A tyrosine on the first helix of this replicative DNA helicase from Gammaproteobacteria sits at the heart of the binding site, between a nonpolar patch and a cluster of acidic side chains. All structures and changes in binding here come from computer prediction, and none is measured at the bench.

Target sequence: MINTKLYKAVYSLAEKLMEADRKGNKAEFAALYGQLKGICTDNENTDKDHPEQWETLGDFTEDFDAALALYEKAMGKAQVINAKDHLSSIGLSMARLQAELGQTQAAISSLEAAKVNANKLEDKELKAEIDTLLEQLVERP

Starting minibinder, 67 residues: DALARYLAMAARLIRRLRIVIARLRAASEDSEESEDERREAREMAERYRHLVELYQELLREAERARR

Co-folded model of the target and the binder:
């Protein structure tokens, strides 16, 4: 069963976070980020826990090391439920951060795993994003 | 650059919304879901599709402004 209540809560905050960022309102952004984190910690290791909330929290986390840790947690949650769409999306997000951190081999590994999962989906844009980054990283050893 | 960061966040959100839309559309057609749940999934998918279009337009406008 799809959890529409979770999606509504997460994406309502995501919309507000985008608006706060656009306005340069750092205090509001921090408050909204705290609310999103609260959802994640309240749900953690309950039947309401889901990779969606952790990946989204990572998307709005400014510190690269902290964001990577959140994506790793999201990956673990997605693996438990074998969510190919989340596995591939999280893998791409991780690879982008791993490349920013100079972790080129880790980024390539993340992309290769993401590609396997993305091949099982009909999202052609996701596959193209993965292939493009993988090509860029392989050509710049 | 604050604009570049905002646009990167928008691009990530578009990708995330595409994934959720696909799940919601599948749920809206799942006979094992109640009629209320299928209707809600359809309404959410349509709302998020509209949101994707808004962010895509923002990205296109930002790209045109840079040229």
């Amino acid at each position: 069963m799809i959890n529409t209540k979770l999606y509504k809560a997460v994406y309502s905050l995501a919309e507000k976070l985008m608006e706060a960022d656009r306005k340069g309102n750092k205090a509001e952004f921090a408050a909204l980020y705290g609310q999103l984190k609260g959802i994640c910690t309240d749900n953690e290791n309950t039947d309401k826990d889901h990779p969606e909330q952790w990946e989204t929290l990572g998307d709005f986390t400014e510190d690269f090391d902290a964001a990577l840790a959140l994506y790793e947690k999201a990956m673990g949650k997605a693996q438990v439920i074998n969510a190919k769409d989340h596995l591939s999306s999280i893998g791409l997000s991780m690879a982008r951060l791993q490349a920013e951190l100079g972790q080129t081999q880790a980024a390539i590994s993340s992309l290769e795993a993401a590609k396997v999962n993305a091949n099982k989906l009909e999202d052609k844009e996701l596959k193209a994003e993965i292939d493009t980054l993988l090509e860029q990283l392989v050509e710049r050893p | 650059d604050a604009l570049a960061r905002y646009l990167a966040m928008a691009a990530r959100l578009i990708r995330r919304l595409r994934i959720v839309i696909a799940r919601l559309r599948a749920a809206s057609e799942d006979s094992e879901e109640s009629e209320d749940e299928r209707r809600e999934a359809r309404e959410m998918a349509e709302r998020y599709r509209h949101l994707v279009e808004l962010y895509q337009e923002l990205l296109r406008e930002a790209e045109r402004a840079r040229r």

That tyrosine, target Y11, meets L13, R16, L17 and V20 on the binder's first helix and Y48 on its second. Target M18 and F60 form the nonpolar patch, and E52, E55 and D59 the acidic cluster. All substitutions are in the binder, and the starting design is the initial running best.

Design 1, M9Y+A41Y, ranks lower. Binder M9 rests against target M18, D21 and F60, whereas Y9 only grazes that area. Y41 newly reaches target T4 and K8, and the binder shifts, perhaps to accommodate the added bulk.

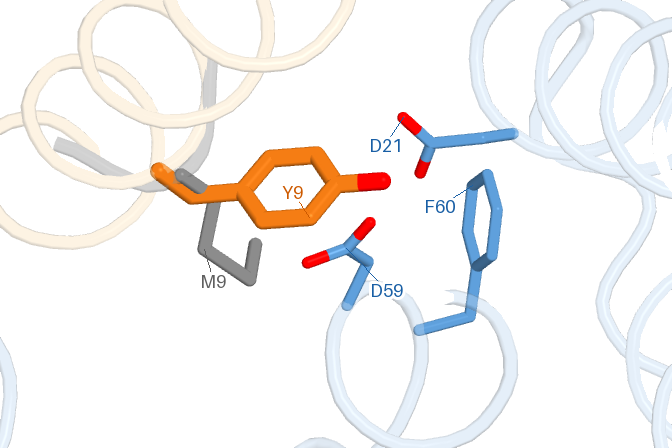
M9Y near target D21, D59 and F60, with the old binder overlaid on the new pose, the old side chain gray, the new orange and target residues blue. Only one of the repeated predictions is pictured each time, with dashes for its possible hydrogen bonds; the discussion ignores those that don't recur across predictions.

With Y6F+L24I+Y55M, design 2, the modelled interaction gets much weaker. F6 loses target D21, but I24 and M55 keep their partners. Binder R18 also loses its salt bridges to target D123 and E129. The modest local changes do not readily explain so large a drop.

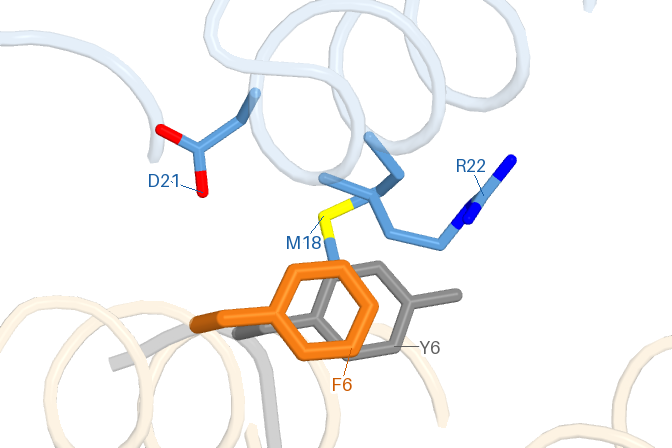
Y6F beside target M18, D21 and R22.

In design 3, R12N+L13F+R23Y, the modelled interface deteriorates. N12 lacks arginine's hydrogen bond to the target D59 backbone, F13 trades target Y11 for A14 and E15, and Y23 replaces a salt bridge to target D85 with a hydrogen bond. Removing positive charge from beside these acids may be the cost.

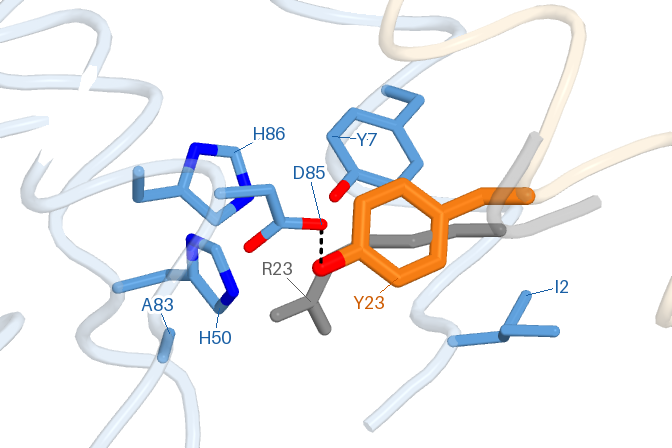
R23Y with target I2, Y7, D85 and H86.

Design 4 carries L24Y+Y48W and also ranks lower. Y24 leaves target I2 to hydrogen-bond with the backbone of target T4 and K8, while W48 stays against target Y11. Binder E40 and M44 lose some packing, suggesting that larger rings disturb the second helix's fit.

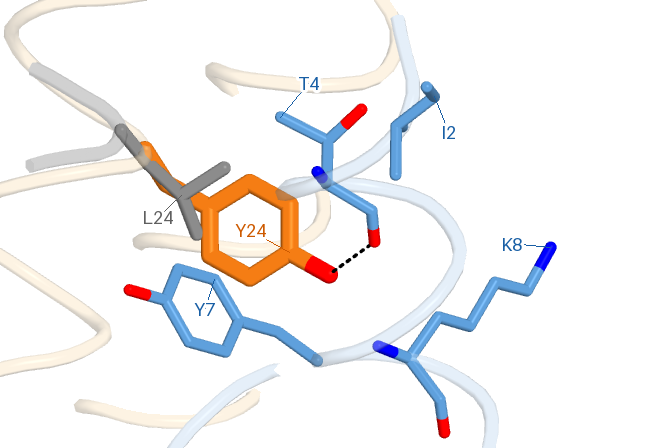
L24Y among target I2, T4, Y7 and K8.

M9Q+R16L+R23M, design 5, weakens the modelled interaction. L16 and M23 find neighbors around target Y7 but cannot form the arginines' salt bridges to the acidic cluster and target D85. Q9 hydrogen-bonds to the target D59 backbone, and the binder moves, possibly for want of those charged anchors.

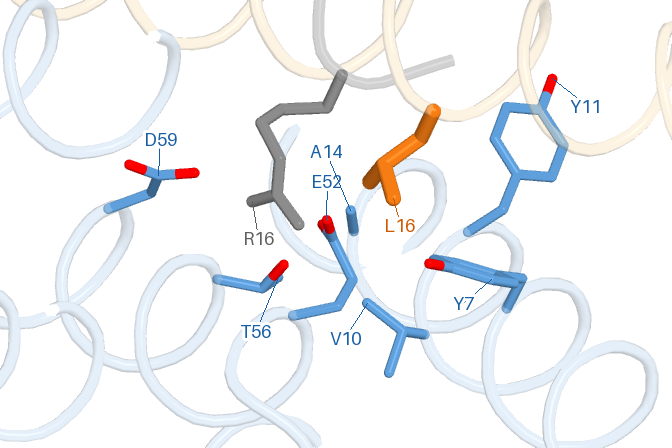
R16L near target Y7, Y11, E52 and D59.

Design 6, V20R+M44L, ranks below the running best. R20 keeps valine's contacts with target Y7 and Y11 and adds salt bridges to target E52 and E55, while L44 keeps methionine's partners. Binder R16 loses some contacts, so the arginines may compete for the same space.

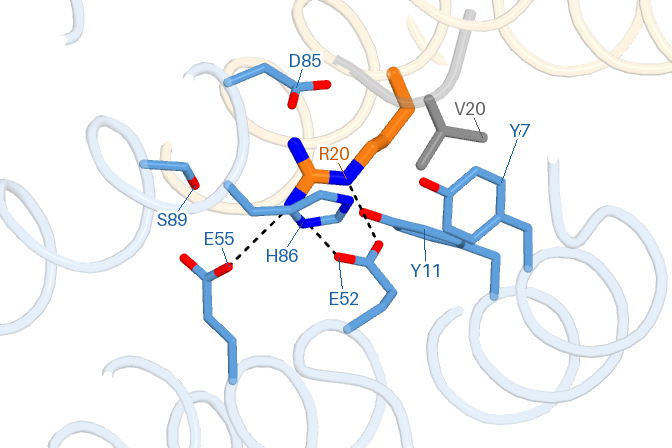
V20R with target Y7, Y11, E52, E55 and H86.

The modelled interface of design 7, R16G+V20A+R23P, deteriorates. G16 gives up the acidic cluster and bonds to target Y11 through its backbone, while binder R12 picks up target E52 and E55. A20 loses target Y11, and P23 loses the salt bridge to target D85. Proline may also strain the helix.

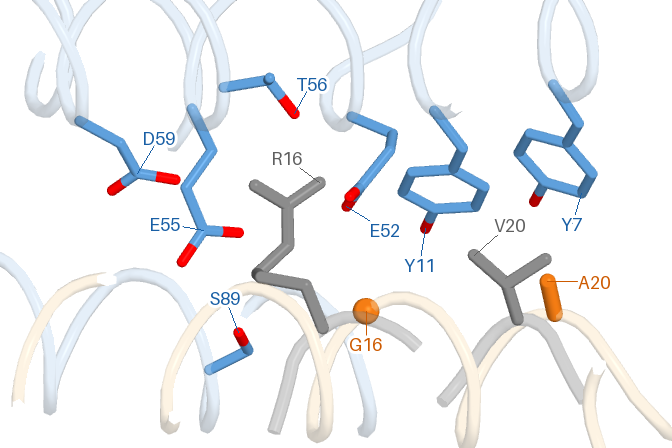
R16G+V20A beside target Y7, Y11, E52 and E55.

With M9Y+L13F+M44L, design 8, the modelled interaction gets stronger, and this becomes the running best. F13 retains leucine's contacts with target Y11 and M18 and extends to A14 and E15, while Y9 and L44 keep their predecessors' partners. Fuller coverage of the target helix plausibly helps. Each substitution has already appeared in a lower-ranking design, so context seems to matter and none earns the credit alone.

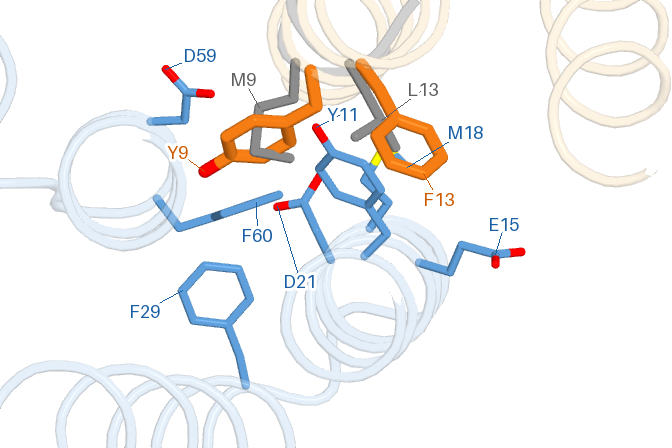
M9Y+L13F near target Y11, E15, M18, D21 and F60.

Design 9 adds F13E+V20I to this new running best and ranks far lower. E13 touches only target M18, abandoning Y11, A14 and E15, whereas I20 keeps valine's partners. A carboxylate probably suits this largely nonpolar spot poorly, especially near target E15.

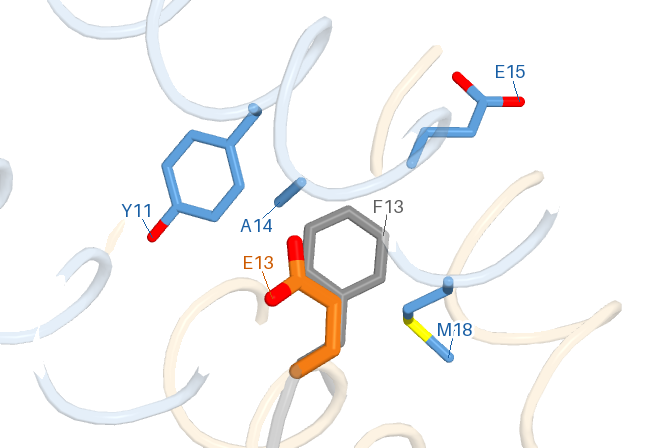
F13E with target Y11, A14, E15 and M18.

In design 10, F13T+R15A, the modelled interface deteriorates sharply. The small T13 likewise reaches only target M18. A15 forfeits arginine's whole network: salt bridges to target E55 and E129, hydrogen bonds to S89 and S93, and packing against L92 and L126. Either loss could be responsible.

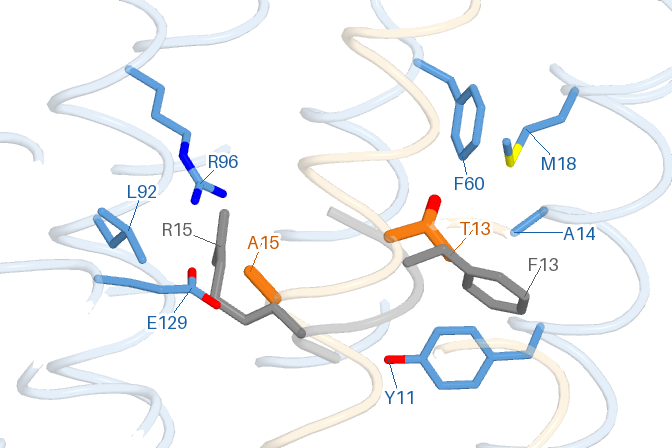
F13T+R15A among target Y11, M18, L92, R96 and E129.

R15L+R16K+Y48I, design 11, makes the modelled interaction much weaker. L15 keeps only target L92, K16 pairs with target E55 and D59 but misses E52, and I48 moves from target Y11 to E15. The binder repositions, suggesting that packing and a lysine cannot replace the lost polar contacts.

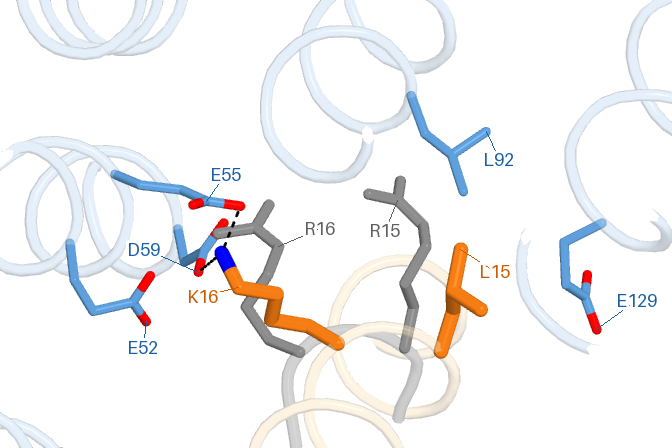
R15L+R16K near target E52, E55, D59, L92 and E129, with the old binder overlaid on the new pose.

Design 12, F13W+R16N, ranks lower. W13 adds target F60 to phenylalanine's contacts, and N16 exchanges salt bridges for hydrogen bonds around the acidic cluster. Binder R12 and R15 also lose salt bridges there, which may outweigh the broader ring coverage.

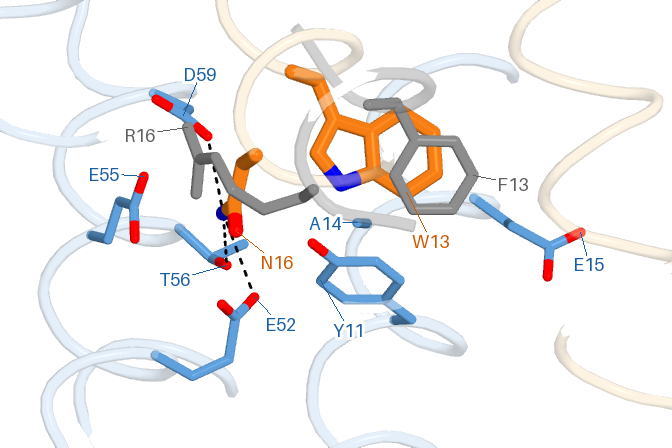
F13W+R16N beside target Y11, E15, E52, T56 and D59.

With Y6R+R15D+L44R, design 13, the modelled interface deteriorates greatly. R6 and R44 trade their earlier packing for salt bridges to target D21 and E15. D15 pairs with target R96 but faces the like charge of target E129, and the binder settles differently. The new ion pairs apparently cannot compensate for the network that R15 provides.

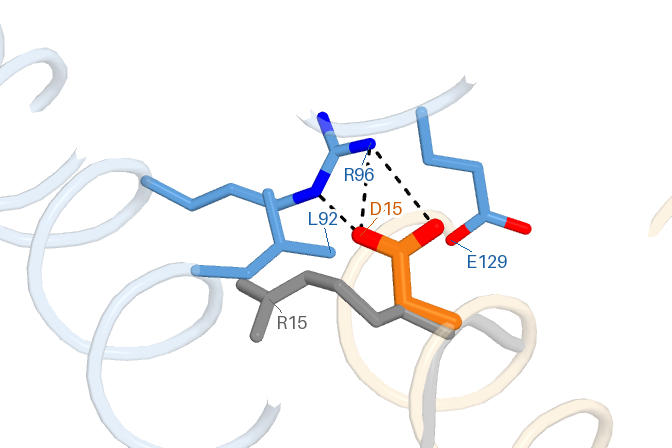
R15D near target L92, R96 and E129, with the old binder overlaid on the new pose.

In design 14, R16G+E33Y, the modelled interface improves, giving a new running best. As in design 7, G16 bonds to target Y11 through its backbone and binder R12 takes over target E52 and E55, but here binder V20 and R23 remain. In the loop, Y33 lies against target I2, which glutamate only brushes. The gain could come from less crowding at the cluster, the loop contact, or both.

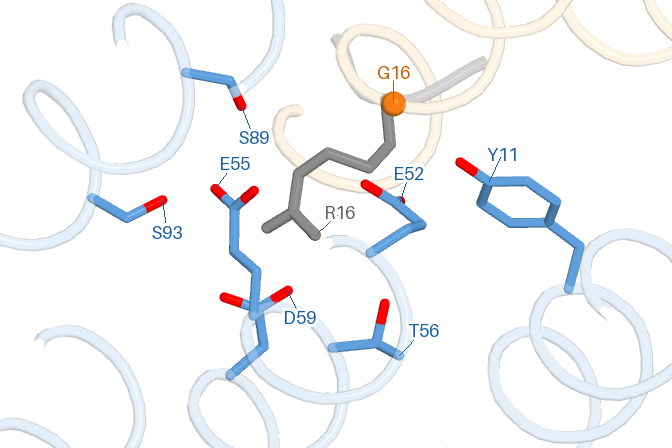
R16G with target Y11, E52, E55, T56 and D59.

Design 15 applies R5G+Y6F+Y9Q to design 14, and the modelled interaction gets weaker. G5 loses the salt bridge to target D21, and Q9 leaves that residue too, bonding to the target D59 backbone. F6 sits more firmly against target M18 and R22, but binder R12 lets go of target E52 and E55. The lost ion pairs are a plausible cause.

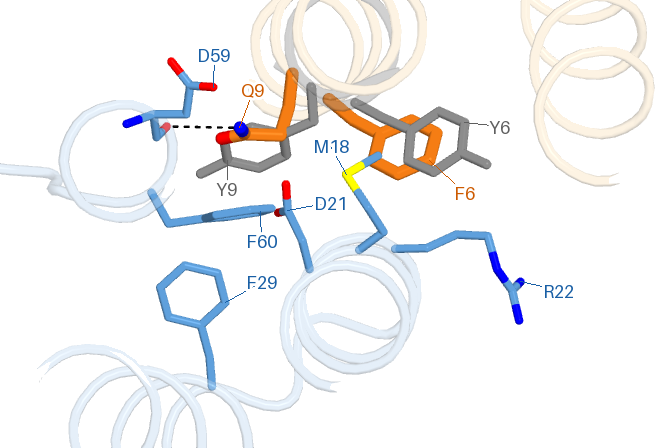
Y6F+Y9Q among target M18, D21, R22, D59 and F60.

L44E+R47W, design 16, ranks lower. E44 gains a salt bridge to target K8 as binder E40 loses its own, and W47 removes a like charge near that lysine without finding a lasting partner. Binder Y33 also slips off target I2. The contacts offer no clear explanation.

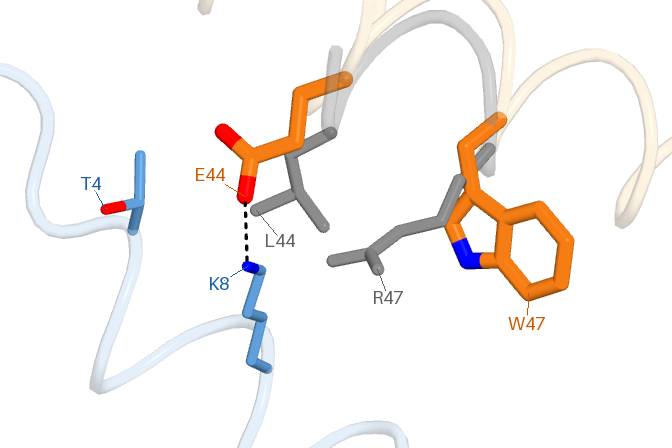
L44E+R47W beside target T4 and K8.

Design 17, R12M+A41M+Y48D, weakens the modelled interaction. M12 touches target D59 but cannot pair with the acidic cluster, and M41 only skims target I2. D48 loses tyrosine's packing against target Y7 and Y11, along with its hydrogen bonds to the target backbone. The missing charge and ring are both likely contributors.

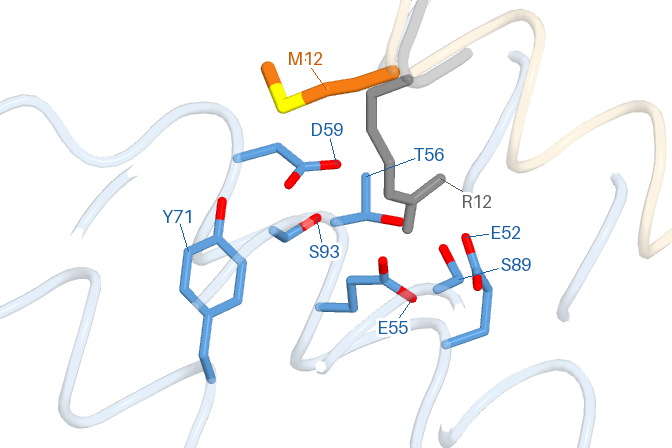
R12M near target E52, E55, T56 and D59.

With F13Y+R15S+L51N, design 18, the modelled interface deteriorates. Y13 trades target E15 for F60, and N51 gains a hydrogen bond to target E15. S15 holds only target S89, while binder R12 loses its salt bridge to target E52. Serine seems too short to stand in for arginine.

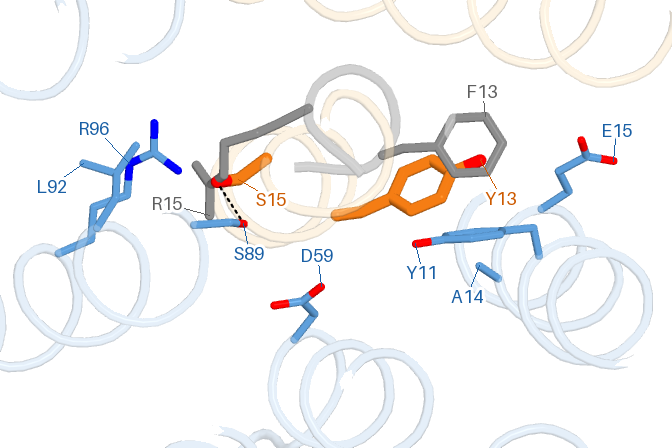
F13Y+R15S with target Y11, A14, E15, S89 and L92.

Design 14 is the best overall. It carries M9Y+L13F+R16G+E33Y+M44L, ranks far higher than the start and has a confidently predicted interface.

Final sequence: DALARYLAYAARFIRGLRIVIARLRAASEDSEYSEDERREARELAERYRHLVELYQELLREAERARR

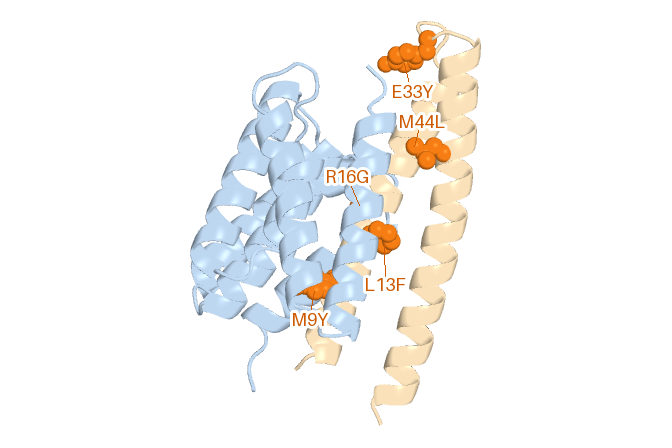
The final complex, with the target pale blue, the binder pale orange and side chains that differ from the start as orange spheres.

Because substitutions always come in groups, preferences at single positions remain inferences. The predictions favor a first helix with phenylalanine at 13 across target Y11, A14, E15 and M18, and tyrosine at 9 over the nonpolar patch. They also favor binder arginines facing the target's acids: R5 at D21, R12 at the cluster, R15 between E55 and E129, R18 at D123 and E129, and R23 at D85. Glycine can serve at binder position 16 when R12 covers the cluster and V20 and R23 stay in place. Binder Y33, L44 and Y48 complete the interface with packing along the target's N-terminal stretch.

The predictions disfavor designs with small or acidic residues at binder position 13, any tested replacement of R12, R15, R23 or Y48, or an arginine at 20 beside R16. An added salt bridge or hydrogen bond seldom makes up for disturbing these contacts.